User: The target is a carboxypeptidase regulatory-like domain-containing protein from Pirellulaceae. Where does this antibody Fv sit on it?

Target: MRLPVQTALSLAFATVFICLTGCSGETMVPVTGVVTLDGKPVSGLEVNFEPTGDVADRATATGYTQEDGSFSLVYPGYKQGAPVGEYIVRIAGAESLDDGTKVRVPAKYNTESELKETVTSSDKEFTFDLESK

Starting Fv: VH: QITLKESGPTLVKPTQTLTLTCTFSGFSLTEPARQVSWIRQPPGKALEWLASILLDNLKFYNPSLKSRLTVTKDTSKNQVVLTMTNMDPVDTATYYCARQFRSGLGYWGQGTLVTVSS VL: DIQMTQSPSSLSTSVGDRVTITCRASQDILKFLAWYQQKPGKAPKLLIYDASSLQSGVASRFSGSGSGTDFTFTISSLQPEDVATYFCQQAYSNLMTFGQGTKLEIK

Backbone model:
Amino acid sequence: MRLPVQTALSLAFATVFICLTGCSGETMVPVTGVVTLDGKPVSGLEVNFEPTGDVADRATATGYTQEDGSFSLVYPGYKQGAPVGEYIVRIAGAESLDDGTKVRVPAKYNTESELKETVTSSDKEFTFDLESK
Amino acid sequence: QITLKESGPTLVKPTQTLTLTCTFSGFSLTEPARQVSWIRQPPGKALEWLASILLDNLKFYNPSLKSRLTVTKDTSKNQVVLTMTNMDPVDTATYYCARQFRSGLGYWGQGTLVTVSS
Amino acid sequence: DIQMTQSPSSLSTSVGDRVTITCRASQDILKFLAWYQQKPGKAPKLLIYDASSLQSGVASRFSGSGSGTDFTFTISSLQPEDVATYFCQQAYSNLMTFGQGTKLEIK
Repeated sequence: MRLPVQTALSLAFATVFICLTGCSGETMVPVTGVVTLDGKPVSGLEVNFEPTGDVADRATATGYTQEDGSFSLVYPGYKQGAPVGEYIVRIAGAESLDDGTKVRVPAKYNTESELKETVTSSDKEFTFDLESK
Repeated sequence: QITLKESGPTLVKPTQTLTLTCTFSGFSLTEPARQVSWIRQPPGKALEWLASILLDNLKFYNPSLKSRLTVTKDTSKNQVVLTMTNMDPVDTATYYCARQFRSGLGYWGQGTLVTVSS
Repeated sequence: DIQMTQSPSSLSTSVGDRVTITCRASQDILKFLAWYQQKPGKAPKLLIYDASSLQSGVASRFSGSGSGTDFTFTISSLQPEDVATYFCQQAYSNLMTFGQGTKLEIK
């Protein structure tokens, strides 16, 4: 087995390689993204990546959008990022846009979310273009 | 060899702004997954977390105090700075900085007592 | 806000006794719980992280167990140097919260 020691993937991940004992550790990757509502960035939104499938003992990774709509996920135990895997994404509303107006995130992006995303070592930046209608 | 030390005023007057500095050695804030936190403890009372700062300038604040707190870092000086506005006698406490180890706070400064009094 | 409720608030017992302290979280925090020892005038010392993992250099008489909402800290045989206040702390959220503490004394 050849381990690539000089790539960004060497930052902590035994990824595509065969593991005869079954790798018990989850591969953590930094996860970022951007949220817009009706084409405008919205700050203060709570972005939750809730694990799906066979994910015993996995926690939700959470991010908060900044003024430019960008977010970075954090994970319980003072970790940054999220494990590689499948997620349903729920986005909870913020109080304001740049001008202080209140923002409602439709239920189809939150309580009734159909947003499904897969985090991999290469697919770790996500864009959510939400519509208020 | 990881050490942290709090420095700043030990006496402030009500309404003043408190500025505390945590100076550390044996690690760098440019290292991944290294969180520095500020915690206070009023005499004889429980620990209360104030703020944390992470490598990428991601910051977390105690929601009940967020409007009064600012945390910043100066990586060239190995320092993390806490600012707390509008001090009140109830803010009298020992203030600690601490650094993450795994899912806990494994390294603590000795603490500095800050008394808020006329 | 995740509330941490610690019991008992104080405990007085004899050298060699088993000591048990409990901590309850207001929501499921999986295993993300830490235990600290604090002696008068000193900073807290991390004893246990991830509910049951013993920090390096900590005596084996200290242990922790539990997951979800209910956690237990145990000293298997109390020693004179274990007189301290003990705190639990949830590490599930980056918005850290601590239990109110348990003051342990020797009678």

Reply: Mainly on the target loop from Val74 to Gln80. Antibody residues are marked HC or LC for heavy or light chain, numbered sequentially along each; unmarked residues are the target's. Both chains surround Tyr78, which hydrogen-bonds to LC Gln89, while LC Ala91 pairs backbone to backbone with Gly77. All structures and binding changes here are computational predictions, not measurements.

User: What does HC Phe101→Asp do?

Reply: This CDR-H3 phenylalanine has no lasting contact with the target. The mutant ranks better and becomes the running best. The aspartate makes no stable contact either, so direct interactions don't explain the gain.

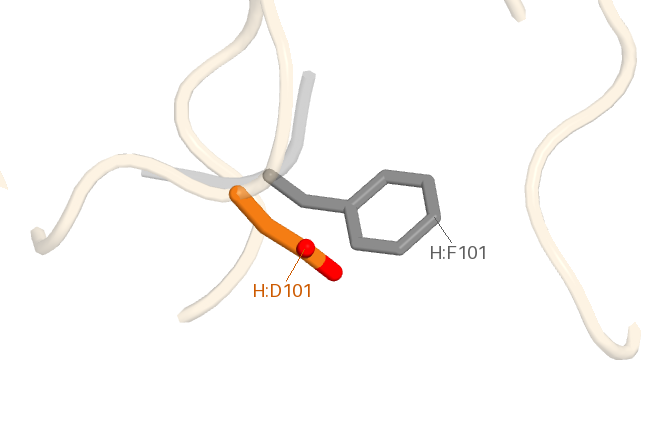
HC Phe101→Asp, with the old side chain gray and the new one orange; target residues, blue in these close-ups, are too distant to appear. In every panel, a dashed line is a polar contact in that particular model; the text goes by what most predictions agree on, which may be fewer bonds.

User: And HC Arg102→Leu + HC Ser103→His + LC Gln89→Leu?

Reply: In CDR-H3, HC Arg102 grazes Gly77 and Tyr78, and HC Ser103 rests on Gly77. In CDR-L3, LC Gln89 hydrogen-bonds to Tyr78. The combination comes out behind in the prediction and is dropped. The pose shifts: HC Leu102 only brushes Lys79, and the other two new residues lose hold of the target. LC Asp50 gains a salt bridge to Lys79, apparently too little compensation. No single replacement can be blamed.

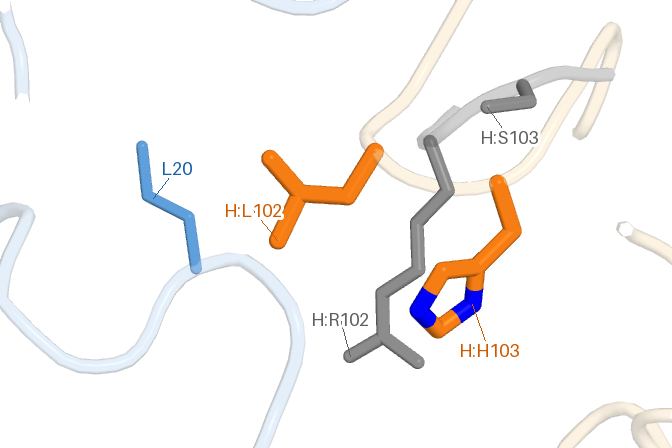
HC Arg102→Leu + HC Ser103→His near target Leu20, with the old binder overlaid on the new pose.

User: What about HC Leu55→Trp?

Reply: The leucine, in CDR-H2, has no consistent partner on the target. Tryptophan is predicted to strengthen binding and is kept. It lies against Gln80, though HC Leu54 leaves that residue and HC Gln100 loses a hydrogen bond to the Tyr78 backbone. The larger ring probably reaches surface that leucine cannot.

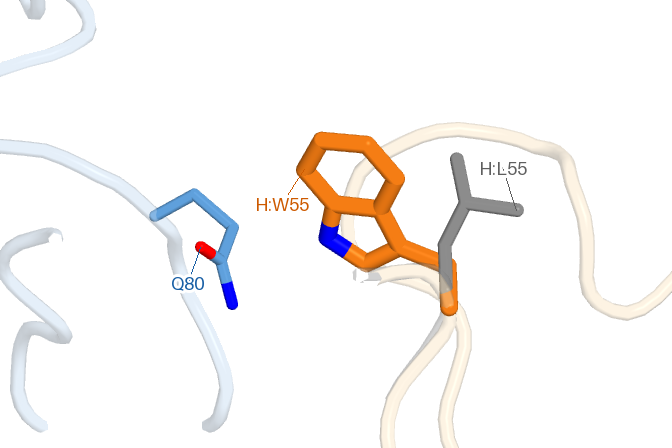
HC Leu55→Trp beside target Gln80.

User: How does LC Tyr92→Phe fare?

Reply: This CDR-L3 tyrosine leans on Pro76. The mutant ranks about level with the running best, so tyrosine stays. Phenylalanine keeps the proline contact, suggesting that the ring does the work and the hydroxyl adds little.

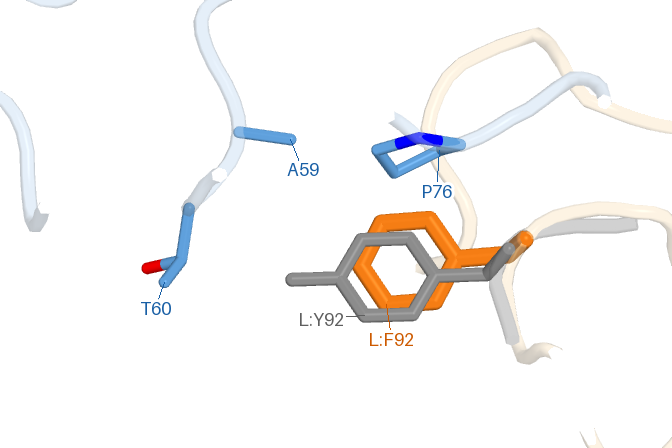
LC Tyr92→Phe with target Ala59, Thr60 and Pro76.

User: What happens with HC Arg102→Glu?

Reply: The arginine only skims Gly77 and Tyr78. Reversing its charge is predicted to be harmless but no help, and the running best stands. Glutamate skims the same pair, while HC Trp55 loses its Gln80 contact. Neither side chain seems engaged enough here for charge to matter.

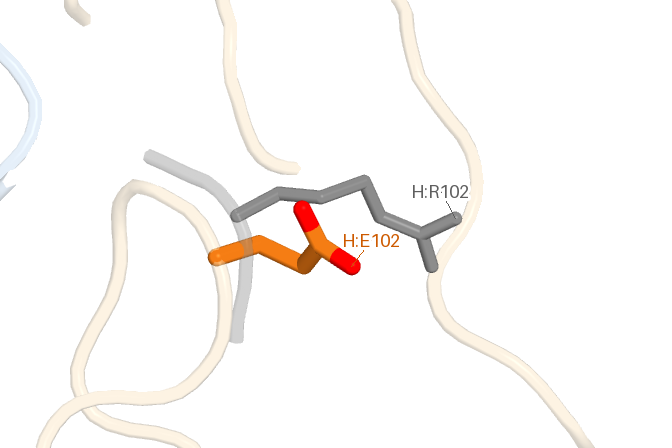
HC Arg102→Glu, with no target residue near enough to draw.

User: And LC Gln89→Ile?

Reply: The glutamine hydrogen-bonds to Tyr78. Replacing it is predicted to weaken binding, so it stays. Isoleucine makes no dependable contact, and gains elsewhere, HC Ala33 against Gln80 and LC Asp50 pairing with Lys79, don't make up the difference. Tyr78 probably needs a polar partner here, which also fits the earlier mutant carrying leucine.

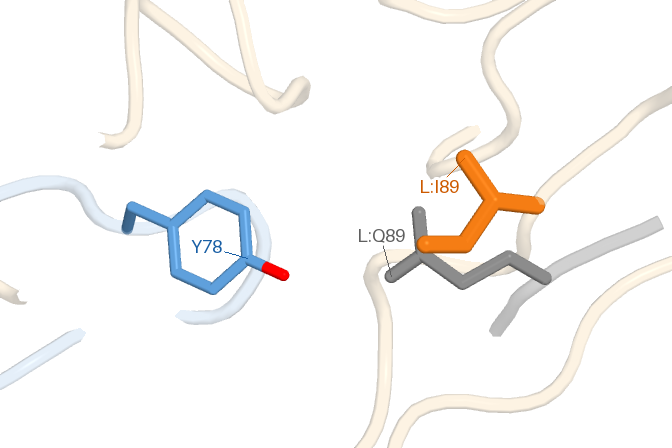
LC Gln89→Ile beside target Tyr78.

User: What about HC Asp56→Thr + HC Leu58→Lys + HC Ser103→Gly?

Reply: In CDR-H2, HC Asp56 lightly touches Ser72 and Gln80, and HC Leu58 just reaches Val74. HC Ser103 sits against Gly77. This mutant ranks far worse and is discarded. The antibody adopts a different pose, with HC Thr56 on Glu46, HC Lys58 unengaged and HC Gly103 grazing Gly77 and Lys79. Glycine may loosen CDR-H3, but its effect isn't isolated.

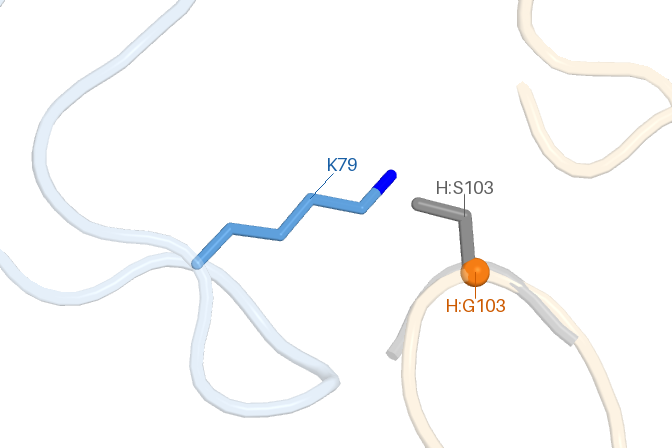
HC Ser103→Gly near target Lys79, with the old binder overlaid on the new pose.

User: And HC Asp56→Thr + HC Leu58→Lys + HC Gln100→Pro?

Reply: The first two start from the same faint contacts, and HC Gln100, in CDR-H3, lies against Tyr78. This set comes out ahead in the prediction and becomes the running best. HC Pro100 keeps the Tyr78 contact, while HC Lys58 settles on Tyr64 and HC Thr56 brushes Gln66, both strand residues. HC Ala33 also picks up Gln80, HC Trp55 meets Val74, and LC Leu30 meets target Arg58.

The contrast with the previous mutant lies in adding proline and retaining HC Ser103. A stiffer CDR-H3 may help CDR-H2 reach the strand, though the credit belongs to the set.

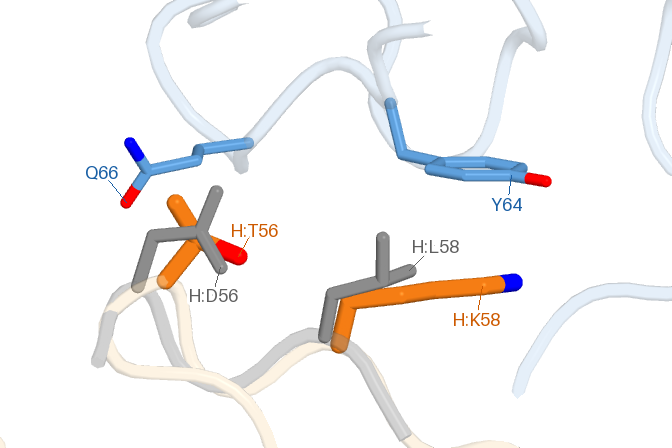
HC Asp56→Thr + HC Leu58→Lys with target Tyr64 and Gln66, the old binder overlaid on the new pose.

User: What does HC Arg102→Glu do in this background?

Reply: The arginine still only skims Gly77 and Tyr78. Here the replacement is predicted to boost binding, and it is carried forward. HC Glu102 forms a backbone hydrogen bond with Lys79. HC Leu54, HC Trp55 and HC Thr56 gain packing against Tyr64, Ser72 and Gln66 respectively, although HC Ser103 releases Gly77. A negative charge may suit the nearby lysine, but evidently the benefit depends on the surrounding residues.

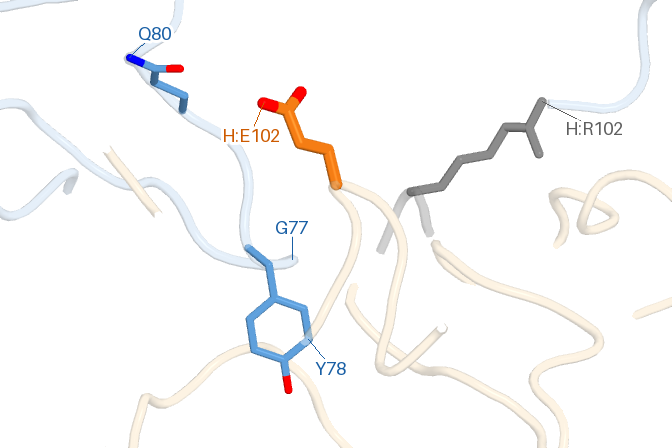
HC Arg102→Glu with target Gly77, Tyr78 and Gln80.

User: How about HC Asp101→Leu?

Reply: The aspartate now makes glancing contact with Tyr78. Leucine is predicted to be harmful and is not kept. It finds no stable partner, and both the HC Glu102 bond to Lys79 and the HC Leu54 contact with Tyr64 disappear, while HC Ser103 returns to Gly77. Aspartate may act indirectly by shaping the loop, which would also explain its advantage over phenylalanine.

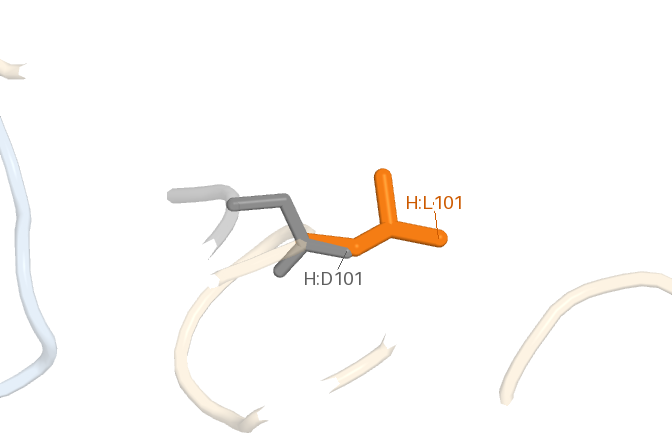
HC Asp101→Leu, with no target residue within drawing range.

User: And LC Ser53→Tyr?

Reply: This CDR-L2 serine doesn't reliably touch the target. Predicted binding is essentially unchanged, and serine stays. Tyrosine just reaches Thr21, while HC Trp55 slips off Ser72. The position is probably too peripheral to contribute much.

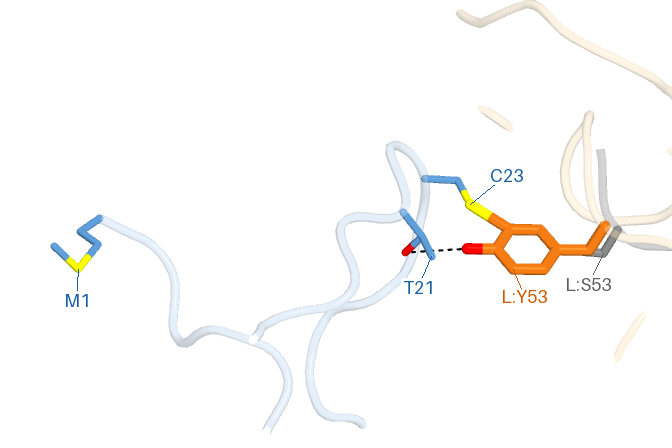
LC Ser53→Tyr with target Met1, Thr21 and Cys23.

User: What does HC Asn57→Trp do?

Reply: The asparagine, in CDR-H2, grazes Leu97. The mutant ranks about the same and is not adopted. Tryptophan nestles against Gly44, Tyr64 and Ala94 and hydrogen-bonds to the Thr65 backbone, but HC Phe60 loses Tyr64. That trade may cancel the gain; added contacts need not improve a design.

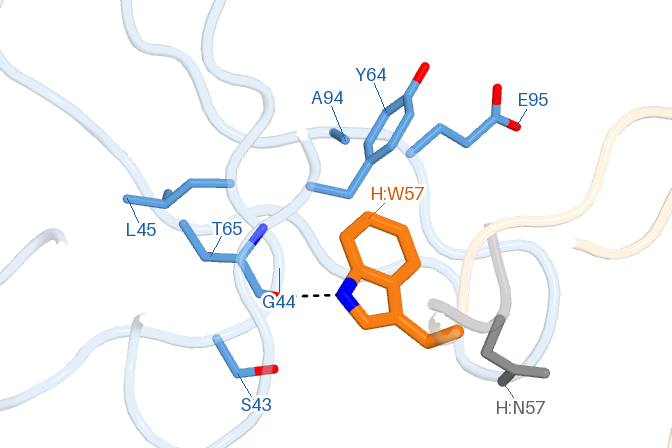
HC Asn57→Trp among target residues including Gly44, Tyr64, Thr65 and Ala94.

User: How does HC Lys58→Arg compare?

Reply: The lysine lies along Tyr64. The two come out even in the prediction, so lysine remains. Arginine covers the same ring, while HC Trp55 loses Ser72. Either long, positively charged side chain seems to suit this aromatic surface.

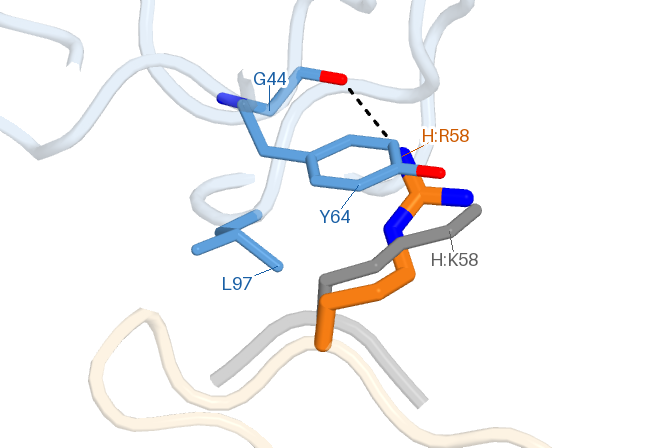
HC Lys58→Arg with target Gly44, Tyr64 and Leu97.

User: What about HC Asp101→Met + HC Gly104→Phe + LC Phe32→Trp?

Reply: HC Asp101 and HC Gly104, both in CDR-H3, brush Tyr78, while LC Phe32, in CDR-L1, covers Tyr75, Pro76 and Gly77. Together the replacements are predicted to diminish binding, and none is kept. HC Met101 is unengaged, HC Phe104 presses on Gly77 and bonds with it backbone to backbone, and LC Trp32 trades Gly77 for Lys79. HC Ser103 takes over hydrogen bonding to Lys79 from HC Glu102, and LC Tyr92 leaves Pro76. Losing the aspartate may contribute, as with leucine, but so may crowding by the larger rings.

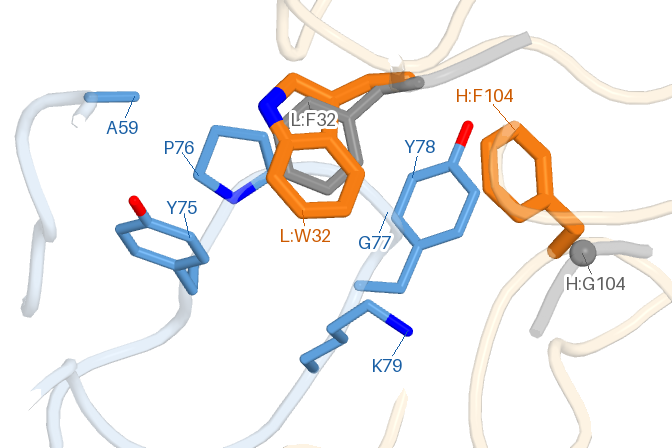
LC Phe32→Trp + HC Gly104→Phe with target Ala59 and Tyr75 through Lys79.

User: Which design ranks best overall?

Reply: The one carrying HC Leu55→Trp + HC Asp56→Thr + HC Leu58→Lys + HC Gln100→Pro + HC Phe101→Asp + HC Arg102→Glu, with the light chain unchanged. It ranks far better than the start, and its interface is predicted with confidence.

Its sequences: VH: QITLKESGPTLVKPTQTLTLTCTFSGFSLTEPARQVSWIRQPPGKALEWLASILWTNKKFYNPSLKSRLTVTKDTSKNQVVLTMTNMDPVDTATYYCARPDESGLGYWGQGTLVTVSS VL: DIQMTQSPSSLSTSVGDRVTITCRASQDILKFLAWYQQKPGKAPKLLIYDASSLQSGVASRFSGSGSGTDFTFTISSLQPEDVATYFCQQAYSNLMTFGQGTKLEIK

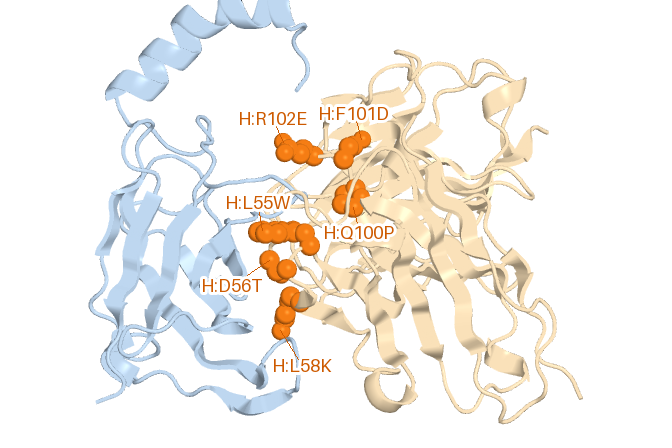
The whole final complex, with the target pale blue, the binder pale orange and side chains that differ from the start as orange spheres.

User: So what does this target want from a binder?

Reply: The predictions favor enclosing Tyr78 with nonpolar HC Pro100, LC Ala91 and LC Met96, plus a hydrogen-bonding partner at LC Gln89. Aromatic rings at LC positions 32 and 92 cover Pro76, the LC Ala91 backbone holds Gly77, and Lys79 takes a salt bridge from LC Asp50 and a backbone hydrogen bond from HC Glu102.

They also favor extending CDR-H2 onto Tyr64, Gln66 and Ser72, with a large aromatic at HC position 55 and lysine or arginine at HC position 58. HC Thr56 and HC Lys58 are supported only alongside HC Pro100, and HC Glu102 helps only once that set is present. HC Asp101 is preferred despite making little contact.

The predictions argue against hydrophobic side chains at LC position 89 or HC position 101, and suggest caution in replacing HC Ser103 or adding bulk beside Gly77, though those two warnings rest on combined replacements alone.